The starting design is a 66-residue minibinder, two strands followed by three helices, set against a GNAT family protein from Xylariales. Binding effects and structures here are computed, and none is measured experimentally.

Target sequence: MSNGAFITEAGDFAAAACWELEDIHEGPRQDMNPDFVRTTRPIFTEFVENVETVKKAQLLPIAASMSQGRFWHLAMMARDPGVPYVKGAVRAILVPFMEKFTSEHQEGGPIPIWLEAGTEQAKSVYAHYGFREVGAWEVRGIKTWAMIYTGKPESSLPETMADLKN

Starting binder: MRELVFRGSRVRVYTVEELRERLVRAVVASGGPDLNGAFARILLQVLAEEGATEEEAVEEVLRYVR

Predicted starting complex, target first:
Amino acid sequence: MSNGAFITEAGDFAAAACWELEDIHEGPRQDMNPDFVRTTRPIFTEFVENVETVKKAQLLPIAASMSQGRFWHLAMMARDPGVPYVKGAVRAILVPFMEKFTSEHQEGGPIPIWLEAGTEQAKSVYAHYGFREVGAWEVRGIKTWAMIYTGKPESSLPETMADLKN
Amino acid sequence: MRELVFRGSRVRVYTVEELRERLVRAVVASGGPDLNGAFARILLQVLAEEGATEEEAVEEVLRYVR
């Protein structure tokens, strides 16, 4: 079954992100042997349990209403530390896809976006782009924030038209 | 691979197959606190405590990314 996964990249890896289309009704991904994971990496089992708790409380009602249970997971975003900073690279790999996935005009209708931010800096970046925090937890003393984006607030006028009135 | 332009930046869109390892290497090289990848950050801390090499860390993180 195709999951609709993509990697978006700008500036020769000045920024890159992995997007995965998932279904809340299918539960947590089962790509790895769960007995192996529980034995070898119990910290991952703890992380997934926290994720699923917040998803059920906060994402499930949204995804069920908006997109028949589908959601985009921004699974990873990174910068190559050996690549110079490129202004606008993070914006370029996020904004067009946030707009596309949450658009009422895309095939199948709008689909919300979910992510787990791993630092306060990351949380602040996503909040700047319009994600809202819906939960947080700690595993091994490391805090994680769950965030959701459902689309821009409605506006009947483009910002450029407001500029023209001056 | 596909391309688009957003505010003067070229954005390349790939399927995950071959580029996933490149992304994971960037995550490992950054020491885990990327913009997203909260579990990868936690896993990398555990792997460092276990004395994993960079290549061992890449391999282990790839087990958790499709």

The binder's second strand pairs with the target's backbone at Ile7 and Glu9, while its first helix lies against target Phe13 and Asp80. The following loop reaches target Met77, and the second helix meets target Phe44 and Phe47. Binder glutamates pair with target Arg41 and Arg140.

## Mutant 1: E49M/E60M

E49M/E60M probably leaves the binder holding the target far less tightly in the model. Binder Glu49 and Glu60 form salt bridges with target Arg140 and Arg41, respectively, which neutral methionine cannot replace. No reliable pose emerges, and the two edits' effects cannot be separated.

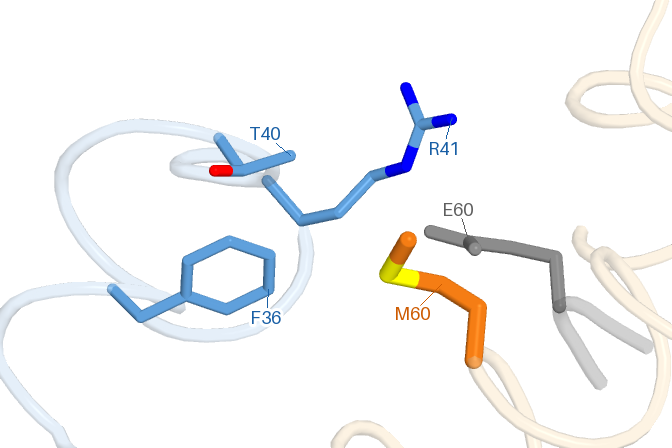
E60M, laid onto the earlier pose, near target Phe36, Thr40 and Arg41, with the old side chain gray, the new one orange and target residues blue. These views use one predicted model apiece and draw its polar contacts as dashes; the text counts only contacts that most of the models share.

## Mutant 2: A26P

The A26P mutant looks like a large step backward in predicted binding. Binder Ala26 rests against target Phe13 and Asp80, and with proline the complex cannot be placed with confidence. Proline lacks a backbone NH and may distort the first helix.

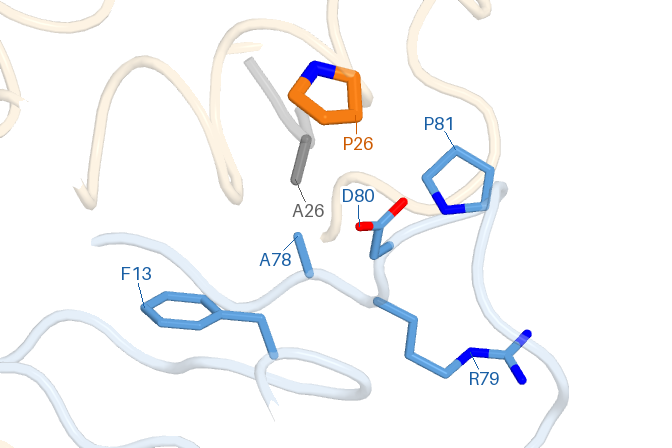
A26P beside target Phe13, Arg79 and Asp80.

## Mutant 3: D34H

The D34H variant is expected to bind about as strongly as the running best. In the binder's loop, Asp34 only grazes target Met77, Thr119 and Ala122, and histidine only grazes Met77. One marginal contact seems to replace another.

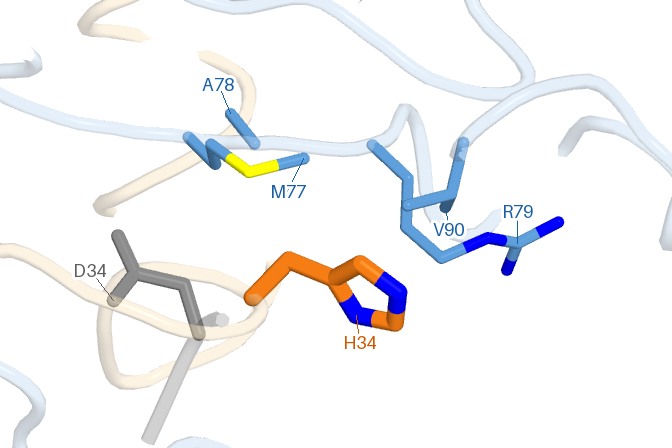
D34H near target Met77, Ala78 and Arg79.

## Mutant 4: E50R

E50R is predicted to leave the binder holding less tightly. Glu50, in the binder's second helix, forms a salt bridge with target Arg41, whereas arginine finds no lasting partner. The reversal probably turns an attraction into a repulsion.

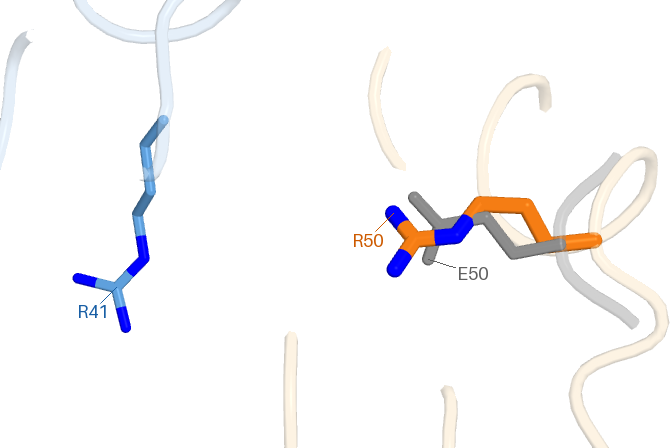
E50R with target Arg41.

## Mutant 5: E49Q

The E49Q mutant looks like a step backward in the model. Glutamine keeps the shape of binder Glu49 but loses its salt bridge to target Arg140, suggesting that the charge matters. A new bridge from binder Asp34 to target Arg79 does not compensate.

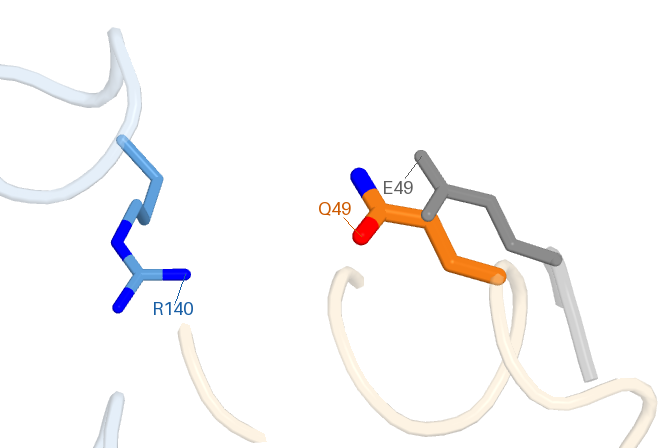
E49Q with target Arg140.

## Mutant 6: R20K/Y64E

The R20K/Y64E variant probably binds about as strongly, by prediction. Either side chain at binder position 20 merely brushes target Ile7. In the third helix, Tyr64's packing against target Met32, Val37, Arg41 and Phe44 gives way to a backbone hydrogen bond with target Arg29. The ring appears dispensable in this combination.

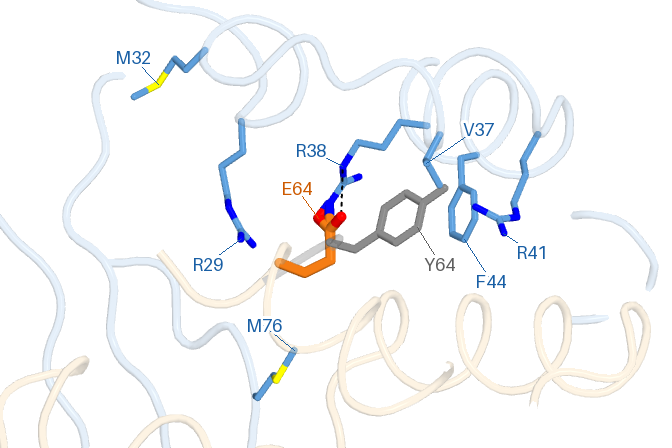
Y64E among target Arg29, Met32, Val37, Arg41 and Phe44.

## Mutant 7: R12E

R12E probably loosens the binder's modelled hold. Binder Arg12 forms salt bridges with target Glu9 and Asp12. Glutamate preserves the backbone pairing but sets a negative charge beside Glu9, a likely source of repulsion.

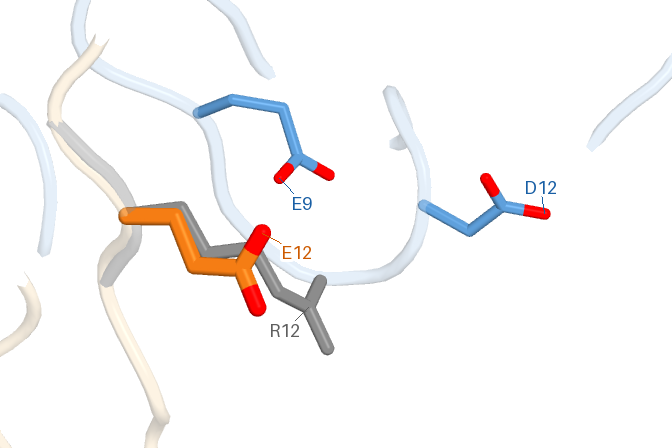
R12E with target Glu9 and Asp12.

## Mutant 8: F6L/L47R

The F6L/L47R mutant looks like a setback for predicted binding. Binder Phe6 lies across target Arg91, Ala92, Val95 and Pro96, while the smaller leucine reaches just Pro96 and Phe97. Binder position 47 loses its light touch on target Arg41 and becomes positive. Reduced packing or like charges could be responsible.

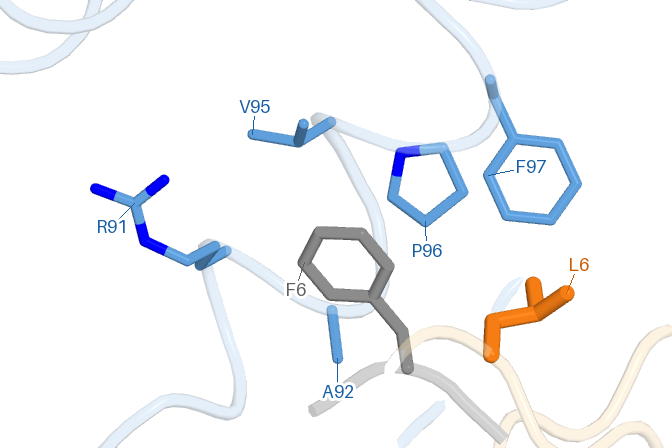
F6L against target Arg91, Ala92, Val95, Pro96 and Phe97.

## Mutant 9: E60D/Y64F

The E60D/Y64F variant is expected to bind less strongly. Binder Asp60 retains the bridge to target Arg41, but Phe64 leaves the tyrosine's patch and only skims target Glu20. Since mutant 6 tolerates losing that patch, this alone is an incomplete explanation.

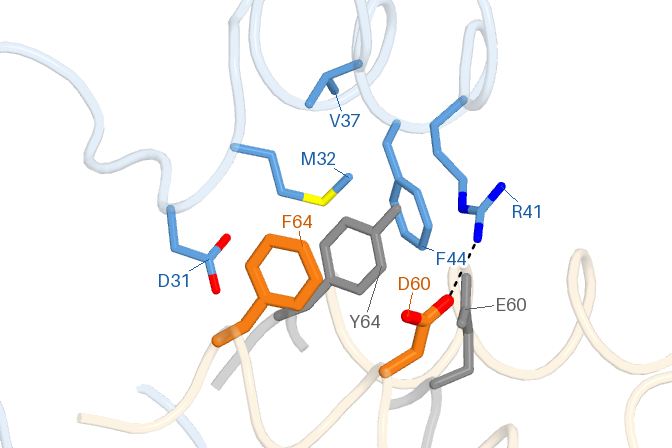
Y64F and E60D near target Met32, Val37, Arg41 and Phe44.

## Mutant 10: R20Q/E50W

R20Q/E50W probably leaves the binder less tightly bound in the model. Binder position 20 stays marginal at target Ile7, while Trp50 trades the bridge with target Arg41 for contact with Thr39. The result echoes E50R and points to the lost acid, though the edits come together.

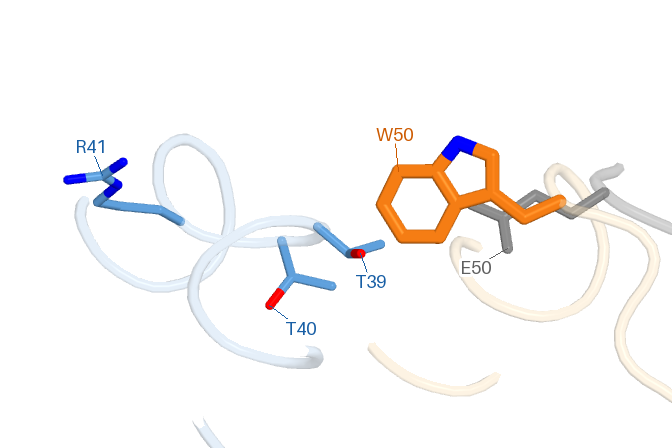
E50W near target Thr39, Thr40 and Arg41.

## Mutant 11: D34E/L47R

The D34E/L47R mutant looks like a predicted step backward. Binder Glu34, like the aspartate, makes only faint contact, here with target Met77 and Val125. Binder Arg47 again finds no partner, and the salt bridges of binder Glu49 and Glu50 disappear. The added positive charge may disturb these neighbours.

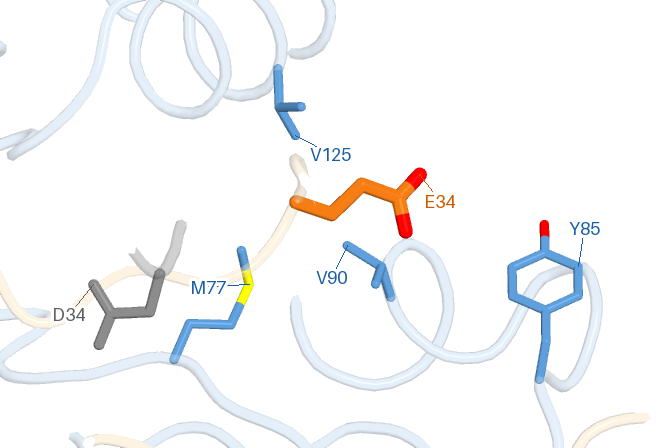
D34E near target Met77, Val90 and Val125, with the old binder laid onto the new pose.

## Mutant 12: V16I/A38S

The V16I/A38S variant is predicted to bind less strongly. Binder position 16 keeps target Ala5 but exchanges target Phe6 for Ile7. Binder Ala38 nestles against target Phe47, Glu116 and Thr144, whereas serine hydrogen-bonds to the backbone of target Ala75 and Met77. The first helix also loses contacts, suggesting a shifted pose that either edit could cause.

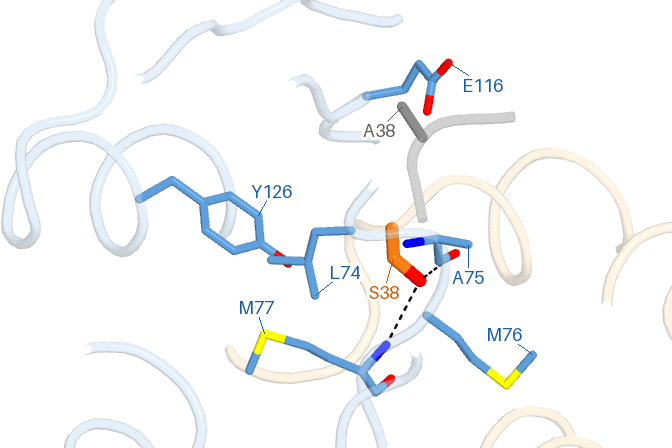
A38S near target Ala75, Met76, Met77 and Glu116, with the old binder laid onto the new pose.

## Mutant 13: R7G

R7G probably leaves the modelled hold about as tight. Arg7, in the loop between the binder's strands, touches target Arg91 despite their like charges. Glycine removes both packing and repulsion, which may cancel.

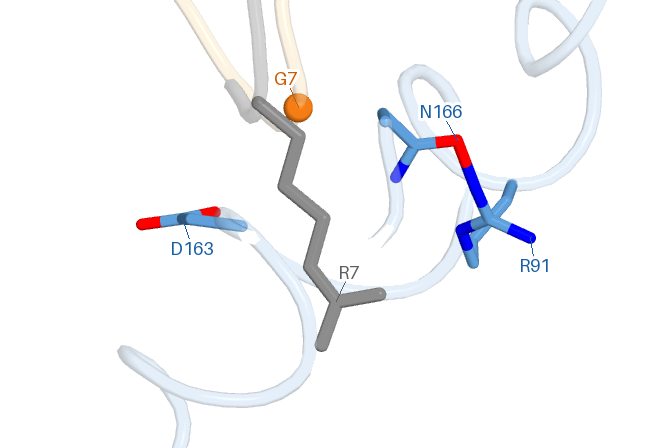
R7G near target Arg91, Asp163 and Asn166.

## Mutant 14: R22Q

The R22Q mutant looks like a wash in the prediction. In the binder's first helix, glutamine keeps Arg22's contact with target Phe13 but loses the bridge to Asp80. That charge pair apparently contributes little, or a new hydrogen bond from binder Asn36 to target Met77 offsets it.

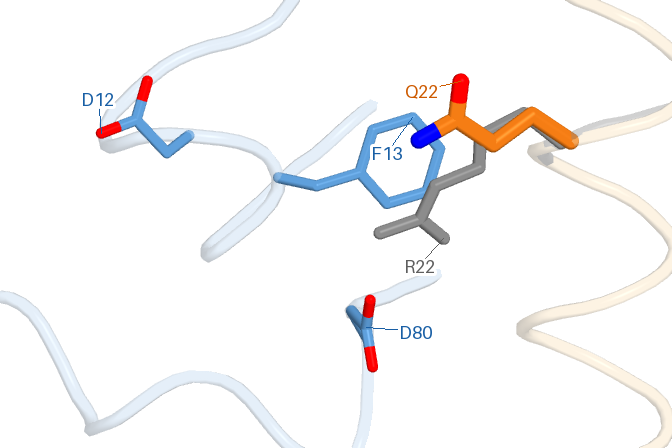
R22Q with target Asp12, Phe13 and Asp80.

## Mutant 15: F6Y/D34E

The F6Y/D34E variant is predicted to bind far more strongly, and it becomes the running best. Binder Tyr6 keeps the ring's contacts with target Arg91, Ala92, Val95 and Pro96. Binder Glu34, longer than the loosely engaged aspartate, bridges to target Arg79 and lies against Gln121 and Val125. Its reach may help, but it makes no such bridge in mutant 11, and neither edit is tested alone.

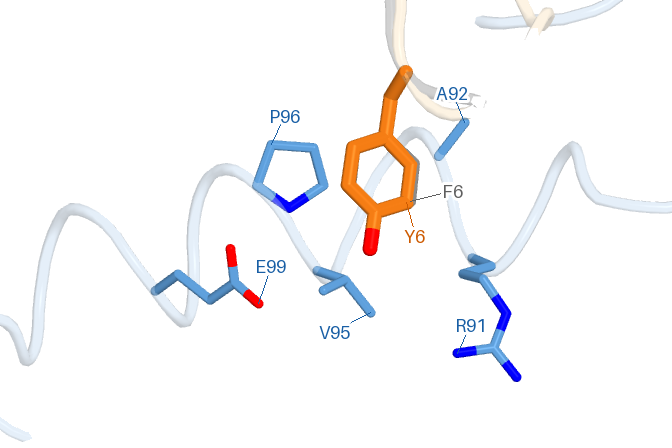
F6Y against target Arg91, Ala92, Val95, Pro96 and Glu99.

## Mutant 16: L47I

Added to F6Y/D34E, L47I probably leaves the binder far less tightly bound in the model. Binder position 47 loses its faint contact with target Arg41, and the first helix loses contacts with target Phe13 and Asp80. Isoleucine's branching may suit the second helix poorly, but the local contacts do not explain so large a drop.

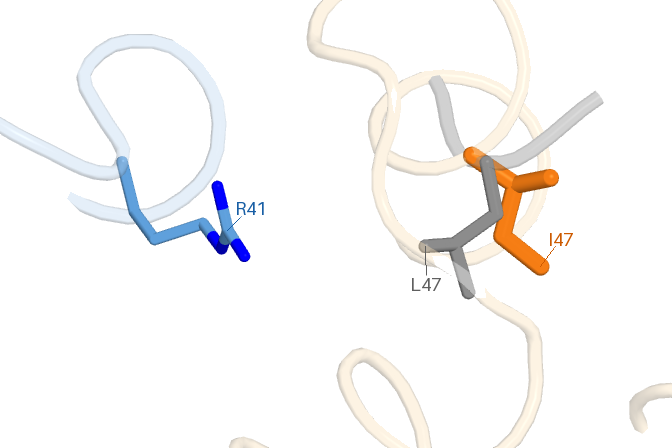
L47I with target Arg41.

## Mutant 17: A26L/R66L

The A26L/R66L mutant looks like a large predicted setback. Binder Leu26 extends beyond alanine's contact with target Phe13 to Ala78, Arg79 and Asp80, while position 66 moves from target Arg29 to Cys18 and Met76. Binder Leu19, Arg22 and Leu23 all lose contacts. The added bulk may displace the first helix, although R66L could contribute.

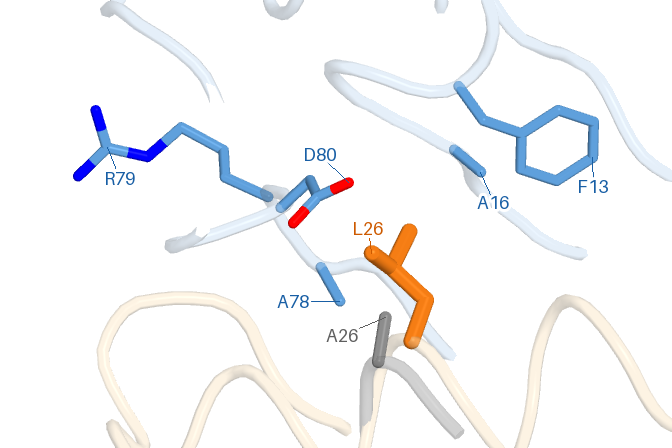
A26L among target Phe13, Ala78, Arg79 and Asp80.

## Mutant 18: L19A

The L19A variant is expected to bind more strongly, and the edit joins F6Y/D34E in the running best. Binder Leu19 touches target Ile7 and Phe13, and alanine keeps only Ile7. Binder Tyr14 now meets target Phe13, and binder Ala26 shifts from Phe13 to Asp80. The smaller side chain may let strand and helix settle more comfortably.

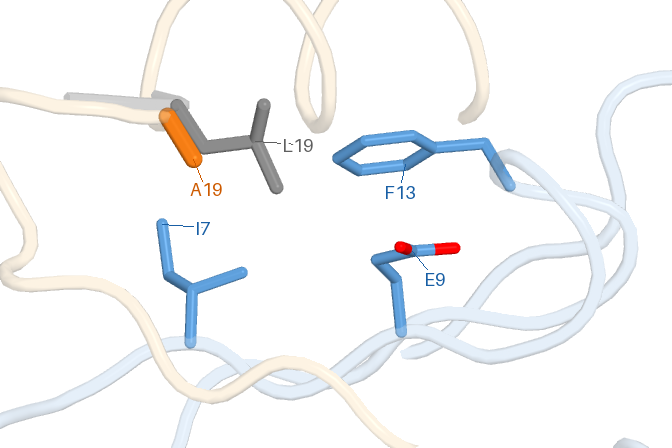
L19A near target Ile7, Glu9 and Phe13.

## Mutant 19: S9R

S9R probably leaves the modelled hold about as tight, and it is not kept. Ser9, in the binder's second strand, skims target Lys87, Gly88 and Ala92. Arginine reaches target Ala10 and Ala92 and hydrogen-bonds to the Lys87 backbone, but restraining its flexible side chain may offset the gain.

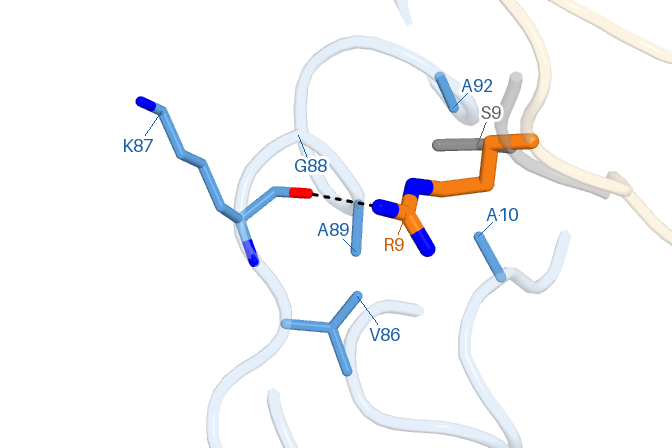
S9R near target Ala10, Lys87, Gly88 and Ala92.

## The resulting design

The best design carries F6Y/L19A/D34E. It has a confidently modelled interface and is predicted to bind far better than the start.

Final binder: MRELVYRGSRVRVYTVEEARERLVRAVVASGGPELNGAFARILLQVLAEEGATEEEAVEEVLRYVR

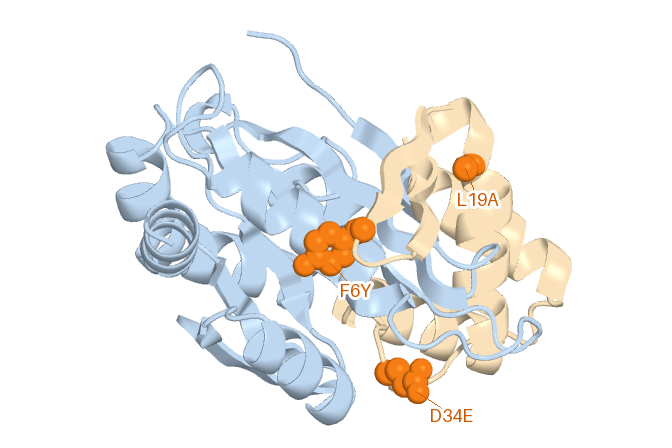
The whole final complex, with the target pale blue, the binder pale orange and the side chains that differ from the start as orange spheres.

## What the target wants

The predictions favor complementary charges: glutamate at binder position 49 for target Arg140, and arginine at 12, whose strand pairs with the target at Glu9. Near target Arg41 they favor retaining acids at binder positions 50 and 60, although only Glu60 bridges to it in the final model. Tyrosine at binder position 6, over the target helix around Ala92, is favored together with glutamate at 34, facing target Arg79.

Hydrophobic binder residues, including Leu35 against target Met77 and Phe39 and Ile42 against target Phe44 and Phe47, carry much of the remaining interface, though they are never varied. The predictions favor alanine at binder position 19 and, less conclusively, at 26 and 38, along with leucine at 47. Binder positions 7, 9 and 22 tolerate the substitutions tried. The changes to avoid are neutralizing Glu49, reversing the charge at 12 or 50, and placing proline at 26 or isoleucine at 47.